The target is the RxLR-like protein from Peronosporaceae, a sequence that may be one domain of the full protein.

Target sequence: MPCSKLHVQSYGLFWFLSTVYLVHAAFFDTNLSTDTVFNLIVRRPRVAGGTLTIPIDSSVRLVKCSRGEARYNTIRLRYGISRKCLILRASDTLERDKWLVGIIQAMAALQNIGPYLPISAVD

Starting binder, the first incumbent: DEETKELVDKLAEYLLKNSGKSSKYAEKFFKKYKENADKYDTYELLFLIKEFVEYRFFFKKKQ

Folding the sequences together gives this model.
């Protein structure tokens, strides 16, 4: 399960170092629907809005960043009915891509495209 | 870089193997992936893969 410290944008302007991780819904999801296999947990500092829980459900979309934003290893994710946006920055391209892989696998698990495979161990 | 590319290639192969039998959409997406694997960086390849995964949501919705 991916877990790392990433910068999270809050208030449109500010970046707050946050702990971000994926958790299996069966472990933490005692009252959610069966349409969610994983939750993305974003533990922001209280001043940045506190902990955000995003079910990786059918509303979730990864948004391709502009070339300039891609230089900063930015991850853009839309979620929920109101199409809210989560904006993260990884420290390097490998971390960004590991997170993108993890999120894509969580989306694929929702569709029963095989079990979640932690691909962090590359030969 | 090569480590990142191996990671992305493994994801694509995994999803192809596990996408179900005879999906012509899966074959079409992964053929496009292979044709562009040398030209695209890992970010672009990941977004090809995510389009495949997100497209299946669209299919489900149409039923």
């Amino acid at each position: 399960m991916p877990c790392s410290k990433l910068h999270v944008q809050s208030y449109g302007l500010f970046w707050f170092l946050s702990t971000v991780y994926l958790v299996h819904a069966a472990f933490f999801d005692t009252n959610l629907s069966t349409d969610t296999v994983f939750n993305l947990i974003v533990r922001r500092p209280r001043v940045a809005g506190g902990t955000l829980t995003i079910p990786i459900d059918s509303s979730v979309r990864l948004v391709k960043c502009s070339r300039g934003e891609a230089r900063y290893n930015t991850i853009r994710l839309r979620y929920g009915i109101s199409r809210k946006c989560l904006i993260l920055r990884a420290s390097d391209t490998l971390e960004r891509d590991k997170w993108l892989v993890g999120i894509i696998q969580a989306m694929a698990a929702l569709q029963n495209i095989g079990p979640y495979l932690p691909i962090s161990a590359v030969d | 870089d090569e480590e990142t590319k191996e990671l992305v290639d493994k994801l694509a192969e995994y999803l192809l193997k596990n996408s179900g039998k005879s999906s012509k959409y899966a074959e079409k997406f992964f053929k496009k992936y292979k044709e562009n694997a040398d030209k695209y960086d890992t970010y672009e390849l990941l977004f090809l893969i995510k389009e495949f995964v997100e497209y299946r949501f669209f299919f489900k919705k149409k039923q």

Nothing here has been measured in the lab: the structures are computed, and each mutation's effect is read from how a structure prediction model rates the interface.

## Step 1: F57N

The first mutation is near the end of the binder's helix 3. Phe57 packs against target residues Ser58, Leu110 and Gln111, and F57N replaces its aromatic ring with a small polar amide.

Predicted binding is about the same, so the starting design remains the incumbent. In the model, Asn57 hydrogen-bonds to the backbone of target Met107 and to the Gln111 side chain, while still packing on Leu110. The new polar contacts probably make up for the lost aromatic surface.

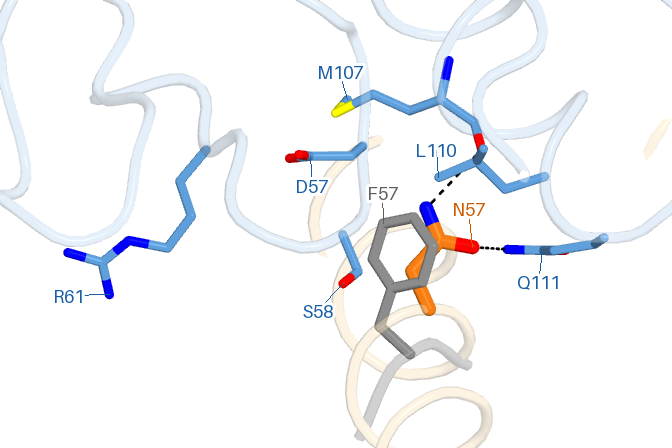
Close-up of F57N, with the old side chain in gray, the new one in orange and target residues including Ser58, Met107, Leu110 and Gln111 in blue. Throughout, dashed lines are the polar contacts of just the one model drawn; the text goes by what most predictions agree on, which may be fewer bonds.

## Step 2: L11Q and E54K

Two mutations arrive together. On helix 1 of the binder, Leu11 packs against target Val101, Ile104, Gln105 and Ile119, and L11Q makes it polar. On helix 3, Glu54 packs on target Arg61 and Met107 and hydrogen-bonds to the backbone of Leu62; E54K reverses its charge.

The pair is predicted to impair binding, and the incumbent stays. Gln11 keeps Val101 and gains a hydrogen bond to Gln105, but no longer packs on Ile104 or Ile119. Lys54 has only a marginal contact with Gln111. A polar side chain is probably a poor match for the greasy surface around Leu11, though this step alone can't separate the two mutations.

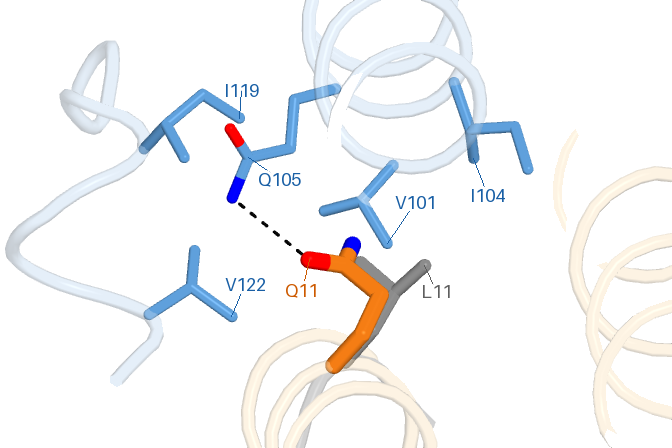
Close-up of L11Q beside target Val101, Ile104, Gln105, Ile119 and Val122.

## Step 3: T4S

Thr4 sits near the start of the binder's helix 1 and packs on target Asp97. T4S keeps the hydroxyl and removes a methyl group.

This mutation is expected to help, and the design carrying Ser4 becomes the incumbent. Ser4 still packs on Asp97 and now hydrogen-bonds to it as well. The likely reason is that the smaller side chain lets the hydroxyl meet the acid more easily.

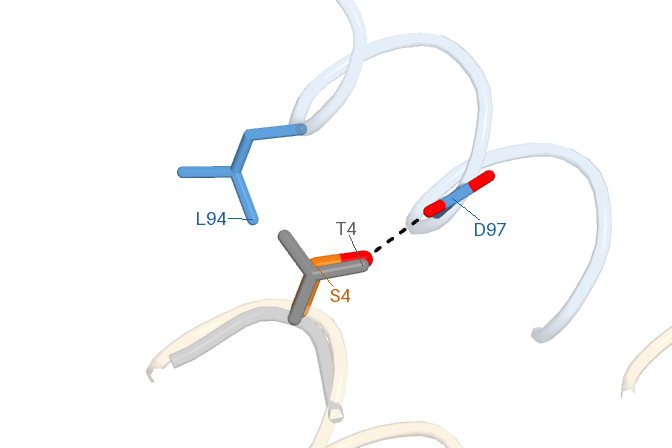
Close-up of T4S with target Leu94 and Asp97.

## Step 4: L46M

Leu46, on the binder's helix 3, packs against target Asp97 and Leu100. L46M swaps it for a longer, more flexible hydrophobic residue.

Predicted binding is weaker, and the incumbent is kept. Yet Met46 touches more of the target than Leu46 did, adding Val101 and Ile104. Elsewhere, binder Thr42 loses its hydrogen bond to Asp97 and binder Glu44 its salt bridge with target Lys64. The contacts at position 46 itself don't explain the result.

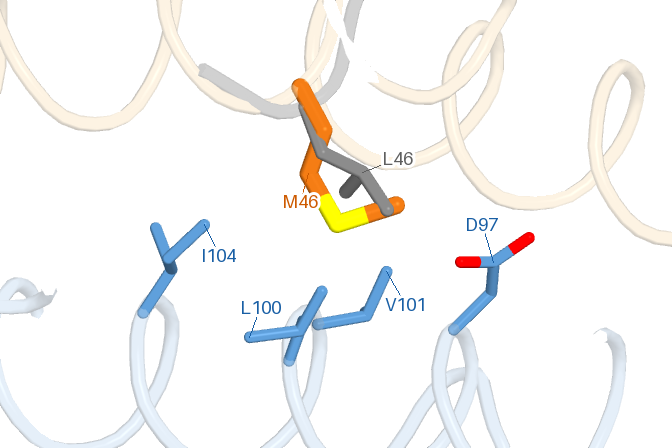
Close-up of L46M with target Asp97, Leu100, Val101 and Ile104.

## Step 5: E3I

Next to Ser4 on helix 1, binder Glu3 packs on target Leu94. E3I trades the acid for a branched hydrophobic side chain.

The model sees essentially no difference, so the incumbent stands. Ile3 packs on Leu94 just as Glu3 did. The negative charge probably matters little here as long as that packing survives.

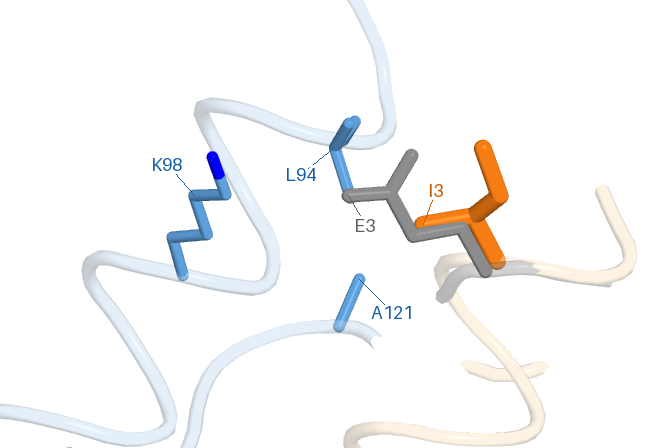
Close-up of E3I with target Leu94, Lys98 and Ala121.

## Step 6: E54G

This step returns to binder position 54. In the incumbent's model, Glu54 packs on target Met107, and E54G removes the side chain altogether.

Predicted binding holds level, and Glu54 stays in the incumbent. Gly54 has little more than a glancing contact with target Gln111. The packing on Met107 is therefore probably worth little by itself.

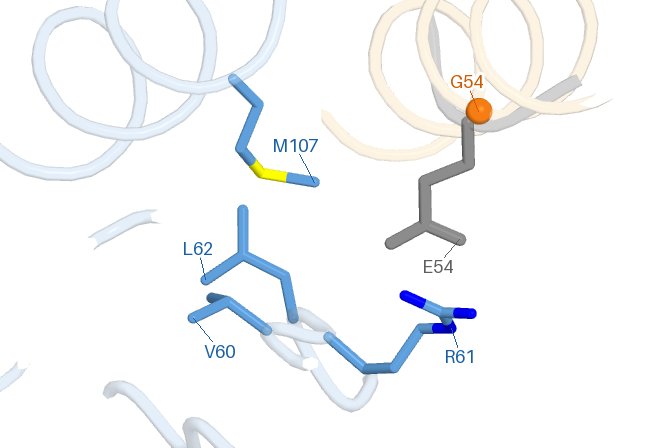
Close-up of E54G with target Val60, Arg61, Leu62 and Met107.

## Step 7: Y14V

Tyr14, midway along helix 1 of the binder, hydrogen-bonds to the backbone of target Pro115 and packs on Leu117. Y14V removes both the ring and the hydroxyl.

The mutation is predicted to be neutral, leaving the incumbent as it was. Val14 makes only slight contact with Leu117, and the salt bridge between binder Glu44 and target Lys64 also disappears. A smaller side chain reaches less of this loop, but the prediction attaches no clear cost to that.

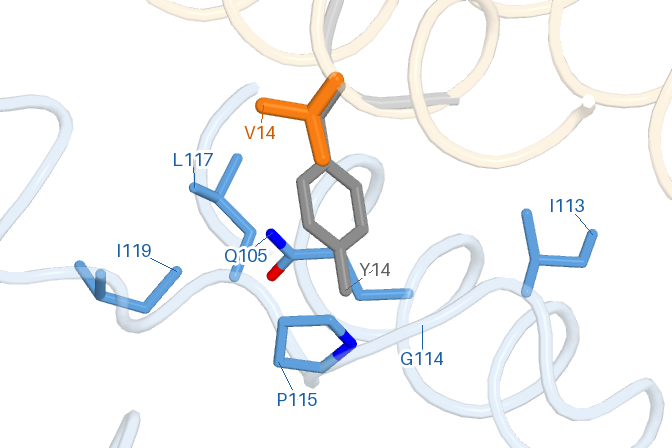
Close-up of Y14V with target Gln105, Ile113, Gly114, Pro115, Leu117 and Ile119.

## Step 8: E54K

E54K appeared earlier alongside L11Q; here it is made alone. Glu54 of the incumbent packs on target Met107, and the mutation puts a positive charge in its place.

On its own, the change leaves predicted binding about where it was, and the incumbent continues. Lys54 loses Met107 and only grazes Gln111. Since charge reversal is tolerated here, L11Q becomes the likelier source of the earlier loss, with the caveat that the earlier pair was tried with Thr4 rather than Ser4.

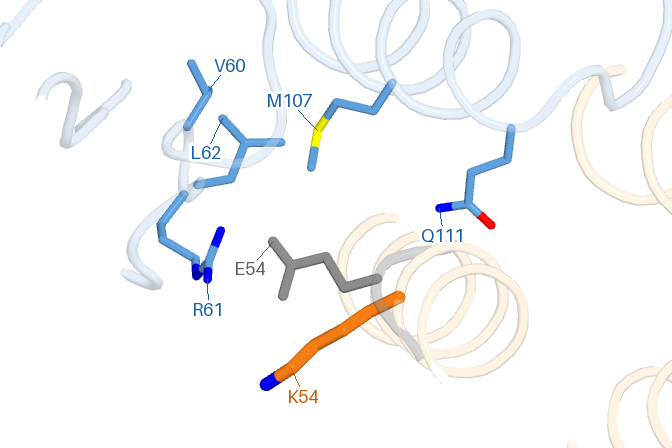
Close-up of E54K with target Val60, Arg61, Leu62, Met107 and Gln111.

## Step 9: E3P

Binder Glu3 is changed again, this time to proline. In the incumbent it packs on target Leu94.

E3P is expected to hurt, and it is not carried forward. Pro3 hardly contacts Leu94, whereas the tolerated Ile3 kept that packing. Binder Leu7 picks up a contact with target Asp97, but Thr42 loses its hydrogen bond to the same residue, and the Glu44 salt bridge with Lys64 is lost. The shorter, rigid proline probably can't cover Leu94 as Glu or Ile does.

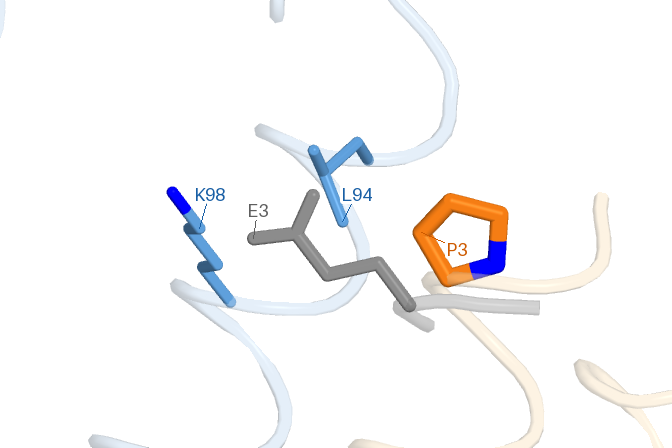
Close-up of E3P with target Leu94 and Lys98.

## Step 10: F57K

Phe57 of the incumbent packs on target Ser58, Leu110 and Gln111, and its backbone hydrogen-bonds to Gln111. F57K replaces the ring with a long, charged chain.

Predicted binding barely moves, so Phe57 remains. Lys57 packs on Gln111 alone, and the backbone hydrogen bonds from both position 57 and Val53 to Gln111 are gone. As with Asn57, losing the aromatic ring carries no clear predicted penalty, which suggests that this end of the helix tolerates polar residues.

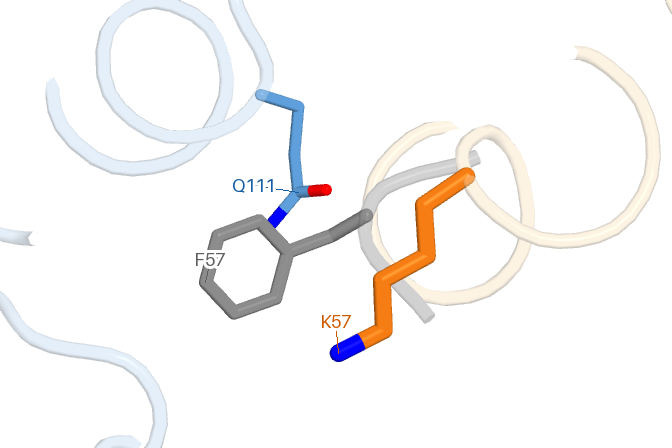
Close-up of F57K beside target Gln111, with the old binder laid onto the new pose.

## Step 11: V53L

Val53, one turn earlier on helix 3, packs on target Met107 and Ala108, and its backbone hydrogen-bonds to Gln111. V53L makes the side chain slightly larger and keeps it hydrophobic.

No real change is predicted, and the incumbent keeps Val53. Leu53 holds on to Ala108 and the backbone hydrogen bond but gives up Met107. Binder Tyr14 gains contacts with target Gly114 and Tyr116, while Glu54 loses Met107. One modest hydrophobic residue probably serves about as well as the other here.

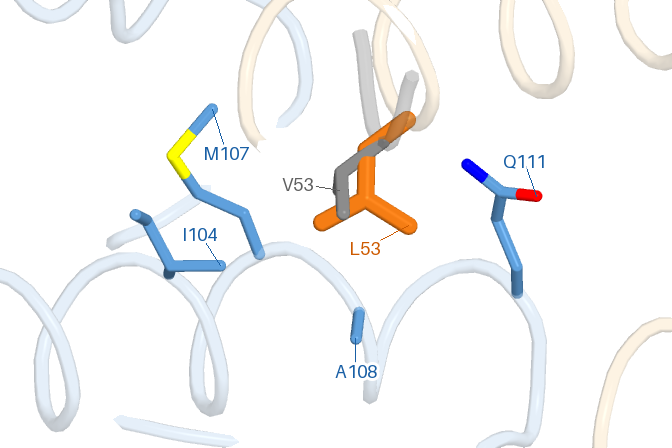
Close-up of V53L with target Ile104, Met107, Ala108 and Gln111.

## Step 12: Y43D

Tyr43, near the start of the binder's helix 3, packs on target Lys64, Arg96 and Leu100 and hydrogen-bonds to the backbone of Cys65. Y43D puts a short acid among these partly basic neighbors.

The model predicts weaker binding, and Tyr43 is retained. Asp43 does form a salt bridge with Arg96, but the packing and the hydrogen bond to Cys65 are lost, as is Thr42's hydrogen bond to Asp97. A single charge pair probably can't replace the broad aromatic surface of tyrosine.

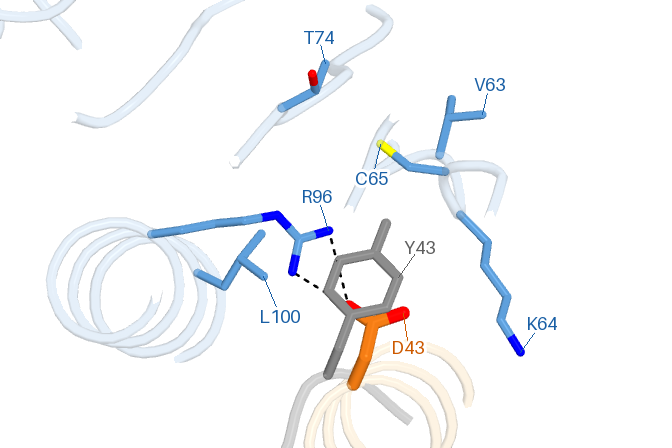
Close-up of Y43D with target Val63, Lys64, Cys65, Thr74, Arg96 and Leu100.

## Step 13: R56V and K60E

Two mutations fall together near the end of helix 3. Binder Arg56 only brushes target Gln111 and Ile113, and R56V makes it hydrophobic. Lys60 packs on Gln111 and hydrogen-bonds to its backbone, and K60E reverses its charge.

Together they are predicted to make little difference, and the incumbent stays in place. Val56 now packs properly on Gln111 and Ile113, while Glu60 has no steady contact with the target. A gain at one position may offset a loss at the other, but the pair can't show whether it does.

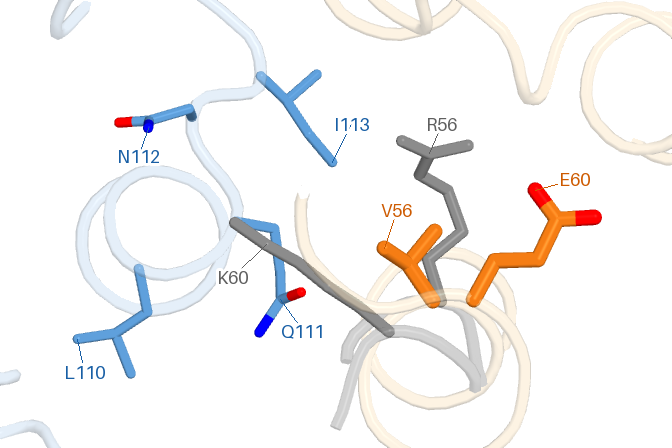
Close-up of K60E and R56V with target Leu110, Gln111, Asn112 and Ile113.

## Step 14: I49F

Binder Ile49, on helix 3, makes only light contact with target Ile104. I49F introduces a large aromatic ring.

The mutation is predicted to impair binding, and Ile49 stays. Phe49 finds no steady contact with the target. Nearby, Phe47 gains Leu100 and Val53 gains Ile113, but the backbone hydrogen bonds from Val53 and Phe57 to Gln111 are lost. The ring is probably too bulky to settle against Ile104.

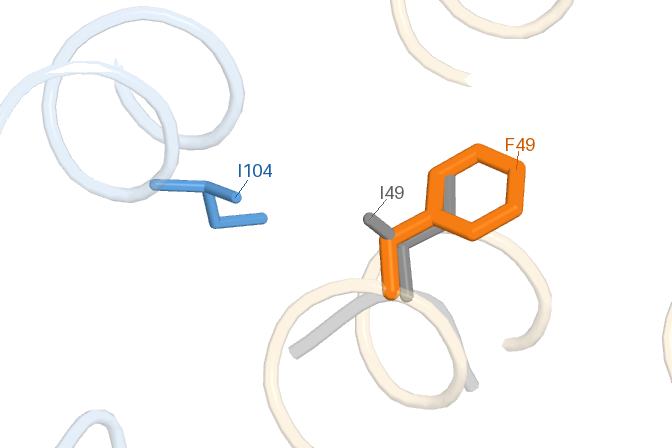
Close-up of I49F with target Ile104.

## Step 15: L7S and V53S

This step shortens a hydrophobic residue on each of two binder helices. Leu7, on helix 1, packs on target Lys98, Val101 and Ile119. Val53, on helix 3, packs on Met107 and Ala108, with a backbone hydrogen bond to Gln111. Both become serine, through L7S and V53S.

Predicted binding is weaker, and neither mutation is kept. The binder's pose shifts, Ser7 only skims Val101, and Ser53 is left with faint contacts to Ile104 and Gln111. Small polar side chains probably can't fill the space that Leu7 and Val53 occupy, although the share of each mutation is unknown.

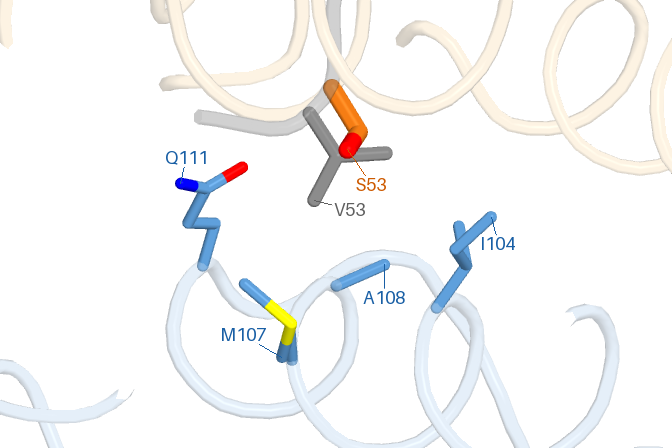
Close-up of V53S with target Ile104, Met107, Ala108 and Gln111.

## Step 16: Y14F and F57L

Tyr14 of the binder hydrogen-bonds to the backbone of target Pro115 and packs on Leu117; Y14F removes only its hydroxyl. Phe57 packs on Ser58, Leu110 and Gln111 and makes a backbone hydrogen bond to Gln111; F57L keeps it hydrophobic but not aromatic.

The combination is expected to leave binding much as it was, so the incumbent is unchanged. Phe14 packs on target Ile113, Gly114 and Pro115, and Leu57 keeps Leu110 and Gln111. Retained hydrophobic packing probably compensates for the lost hydroxyl and ring.

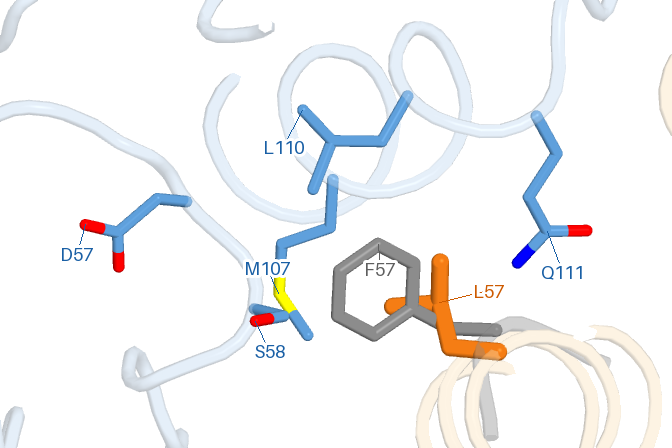
Close-up of F57L with target Asp57, Ser58, Met107, Leu110 and Gln111.

## Step 17: F47M and F57N

F57N returns, now paired with F47M. Binder Phe47, on helix 3, packs on target Leu62, Val63 and Lys64, and methionine offers a slimmer, more flexible side chain. Phe57 has the same contacts as in the previous step.

The pair is predicted to improve binding, and the design with Met47 and Asn57 becomes the incumbent. Met47 packs on Lys64 and Leu100. Asn57 hydrogen-bonds to the Met107 backbone and to Gln111, while packing on Leu110 and Gln111. Binder Glu3 also gains a salt bridge with target Lys98. Because F57N alone was neutral with Thr4 in place, the gain may come from Met47 or from the combination, but F47M is never tried alone.

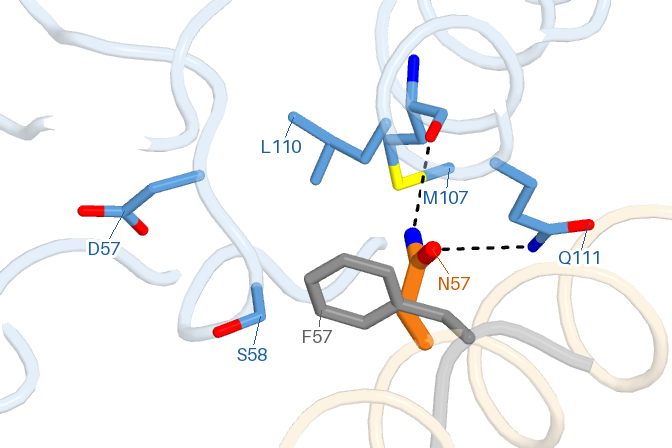
Close-up of F57N with target Asp57, Ser58, Met107, Leu110 and Gln111.

## Step 18: S4K and N57Y

Both mutations fall on positions already changed in the incumbent. Ser4 packs on and hydrogen-bonds to target Asp97, and S4K gives it a long basic chain. Asn57 has the polar contacts just described, and N57Y brings back an aromatic ring, this time with a hydroxyl.

Together they are expected to hurt, and the incumbent holds. Lys4 turns to target Thr93 and Leu94 and loses Asp97. Tyr57 packs on Ser58, Leu110 and Gln111 and keeps the hydrogen bond to the Met107 backbone, but not the one to Gln111. The lost polar contacts with Asp97 and Gln111 may both contribute; the pair doesn't say which matters more.

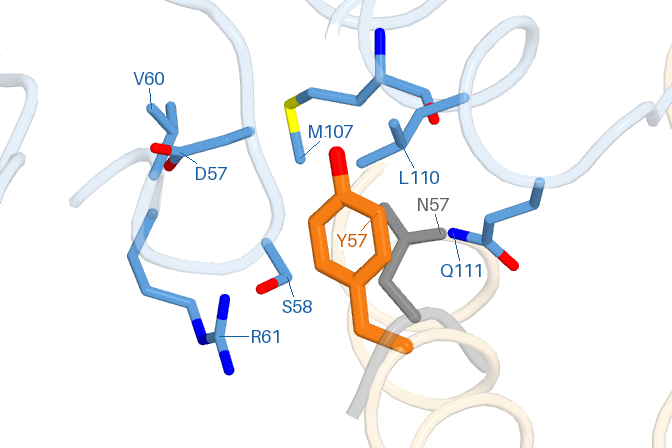
Close-up of N57Y with target Asp57, Ser58, Val60, Arg61, Met107, Leu110 and Gln111.

## Step 19: L46V

Binder Leu46 packs on target Asp97 and Leu100. L46V shortens it while keeping it hydrophobic.

Predicted binding is about equal, and Leu46 stays. Val46 keeps Leu100 but no longer touches Asp97, and Glu3 loses its salt bridge with Lys98. Contact with Leu100 is probably the more useful part of what Leu46 does, though Met46 also kept it and fared worse.

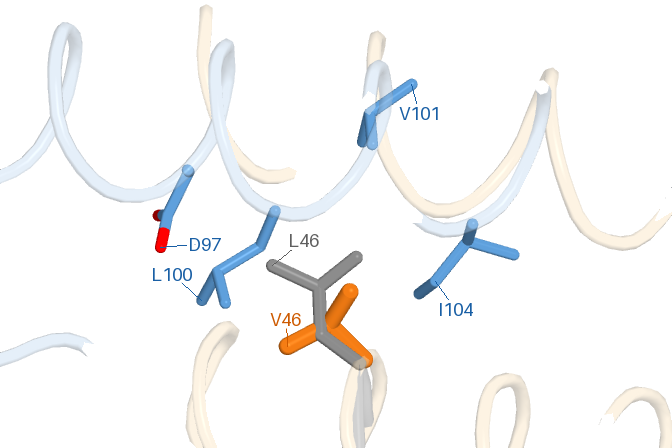
Close-up of L46V with target Asp97, Leu100, Val101 and Ile104.

## The final design

The overall best is the incumbent from the F47M and F57N step. It differs from the starting binder by T4S, F47M and F57N, and its predicted binding is far stronger than the start's.

Final binder: DEESKELVDKLAEYLLKNSGKSSKYAEKFFKKYKENADKYDTYELLMLIKEFVEYRNFFKKKQ

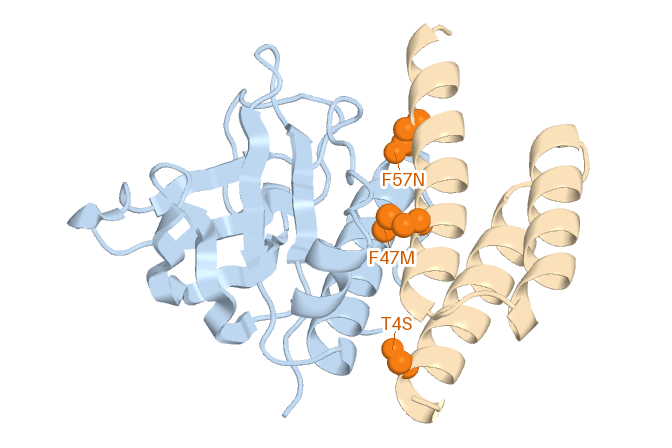
The whole final complex, with the target in pale blue, the binder in pale orange and the side chains that differ from the start as orange spheres.

## What this target wants from a binder

The predictions favor a binder that lays two helices against the target, with hydrophobic side chains toward its helical surface and polar ones at the edges.

On helix 1, position 4 favors a small hydroxyl residue beside target Asp97. Serine is predicted to be better than threonine, and lysine appears only in a pair that fares worse. Position 3 should cover Leu94: Glu and Ile both do, while proline is best avoided. Leucines at 7 and 11 suit the surface around Val101, and polar replacements there come only in weaker pairs. The case is firmer at 11, because its partner mutation, E54K, is neutral alone. Position 14 is forgiving, since valine is tolerated and phenylalanine is too, at least alongside F57L.

On helix 3, position 43 calls for a tyrosine to cover Lys64, Arg96 and Leu100, and aspartate is a poor substitute despite its salt bridge. Position 46 accepts Leu or Val but not Met, for reasons the contacts leave open. Position 49 should not carry a bulky phenylalanine. Position 53 favors a modest hydrophobic residue, Val or Leu, against Ala108; serine there is suspect, but was tested only together with L7S. Methionine at 47 is promising, though unproven on its own.

Position 57 tolerates Asn or Lys alone, and Leu in a pair. Asn is the choice in the best design, where it hydrogen-bonds to Gln111 and the Met107 backbone. Position 54 tolerates even glycine, so it is a reasonable place to change residues for other purposes.

Two wider habits follow. One is to protect the hydrogen bond from binder Thr42 to target Asp97: it disappears in L46M, E3P and Y43D, all predicted to be weaker, although that link is only a correlation. The other is not to judge a mutation by its number of contacts, since Met46 gains contacts and is predicted to bind worse, while Val14 loses them at no clear cost.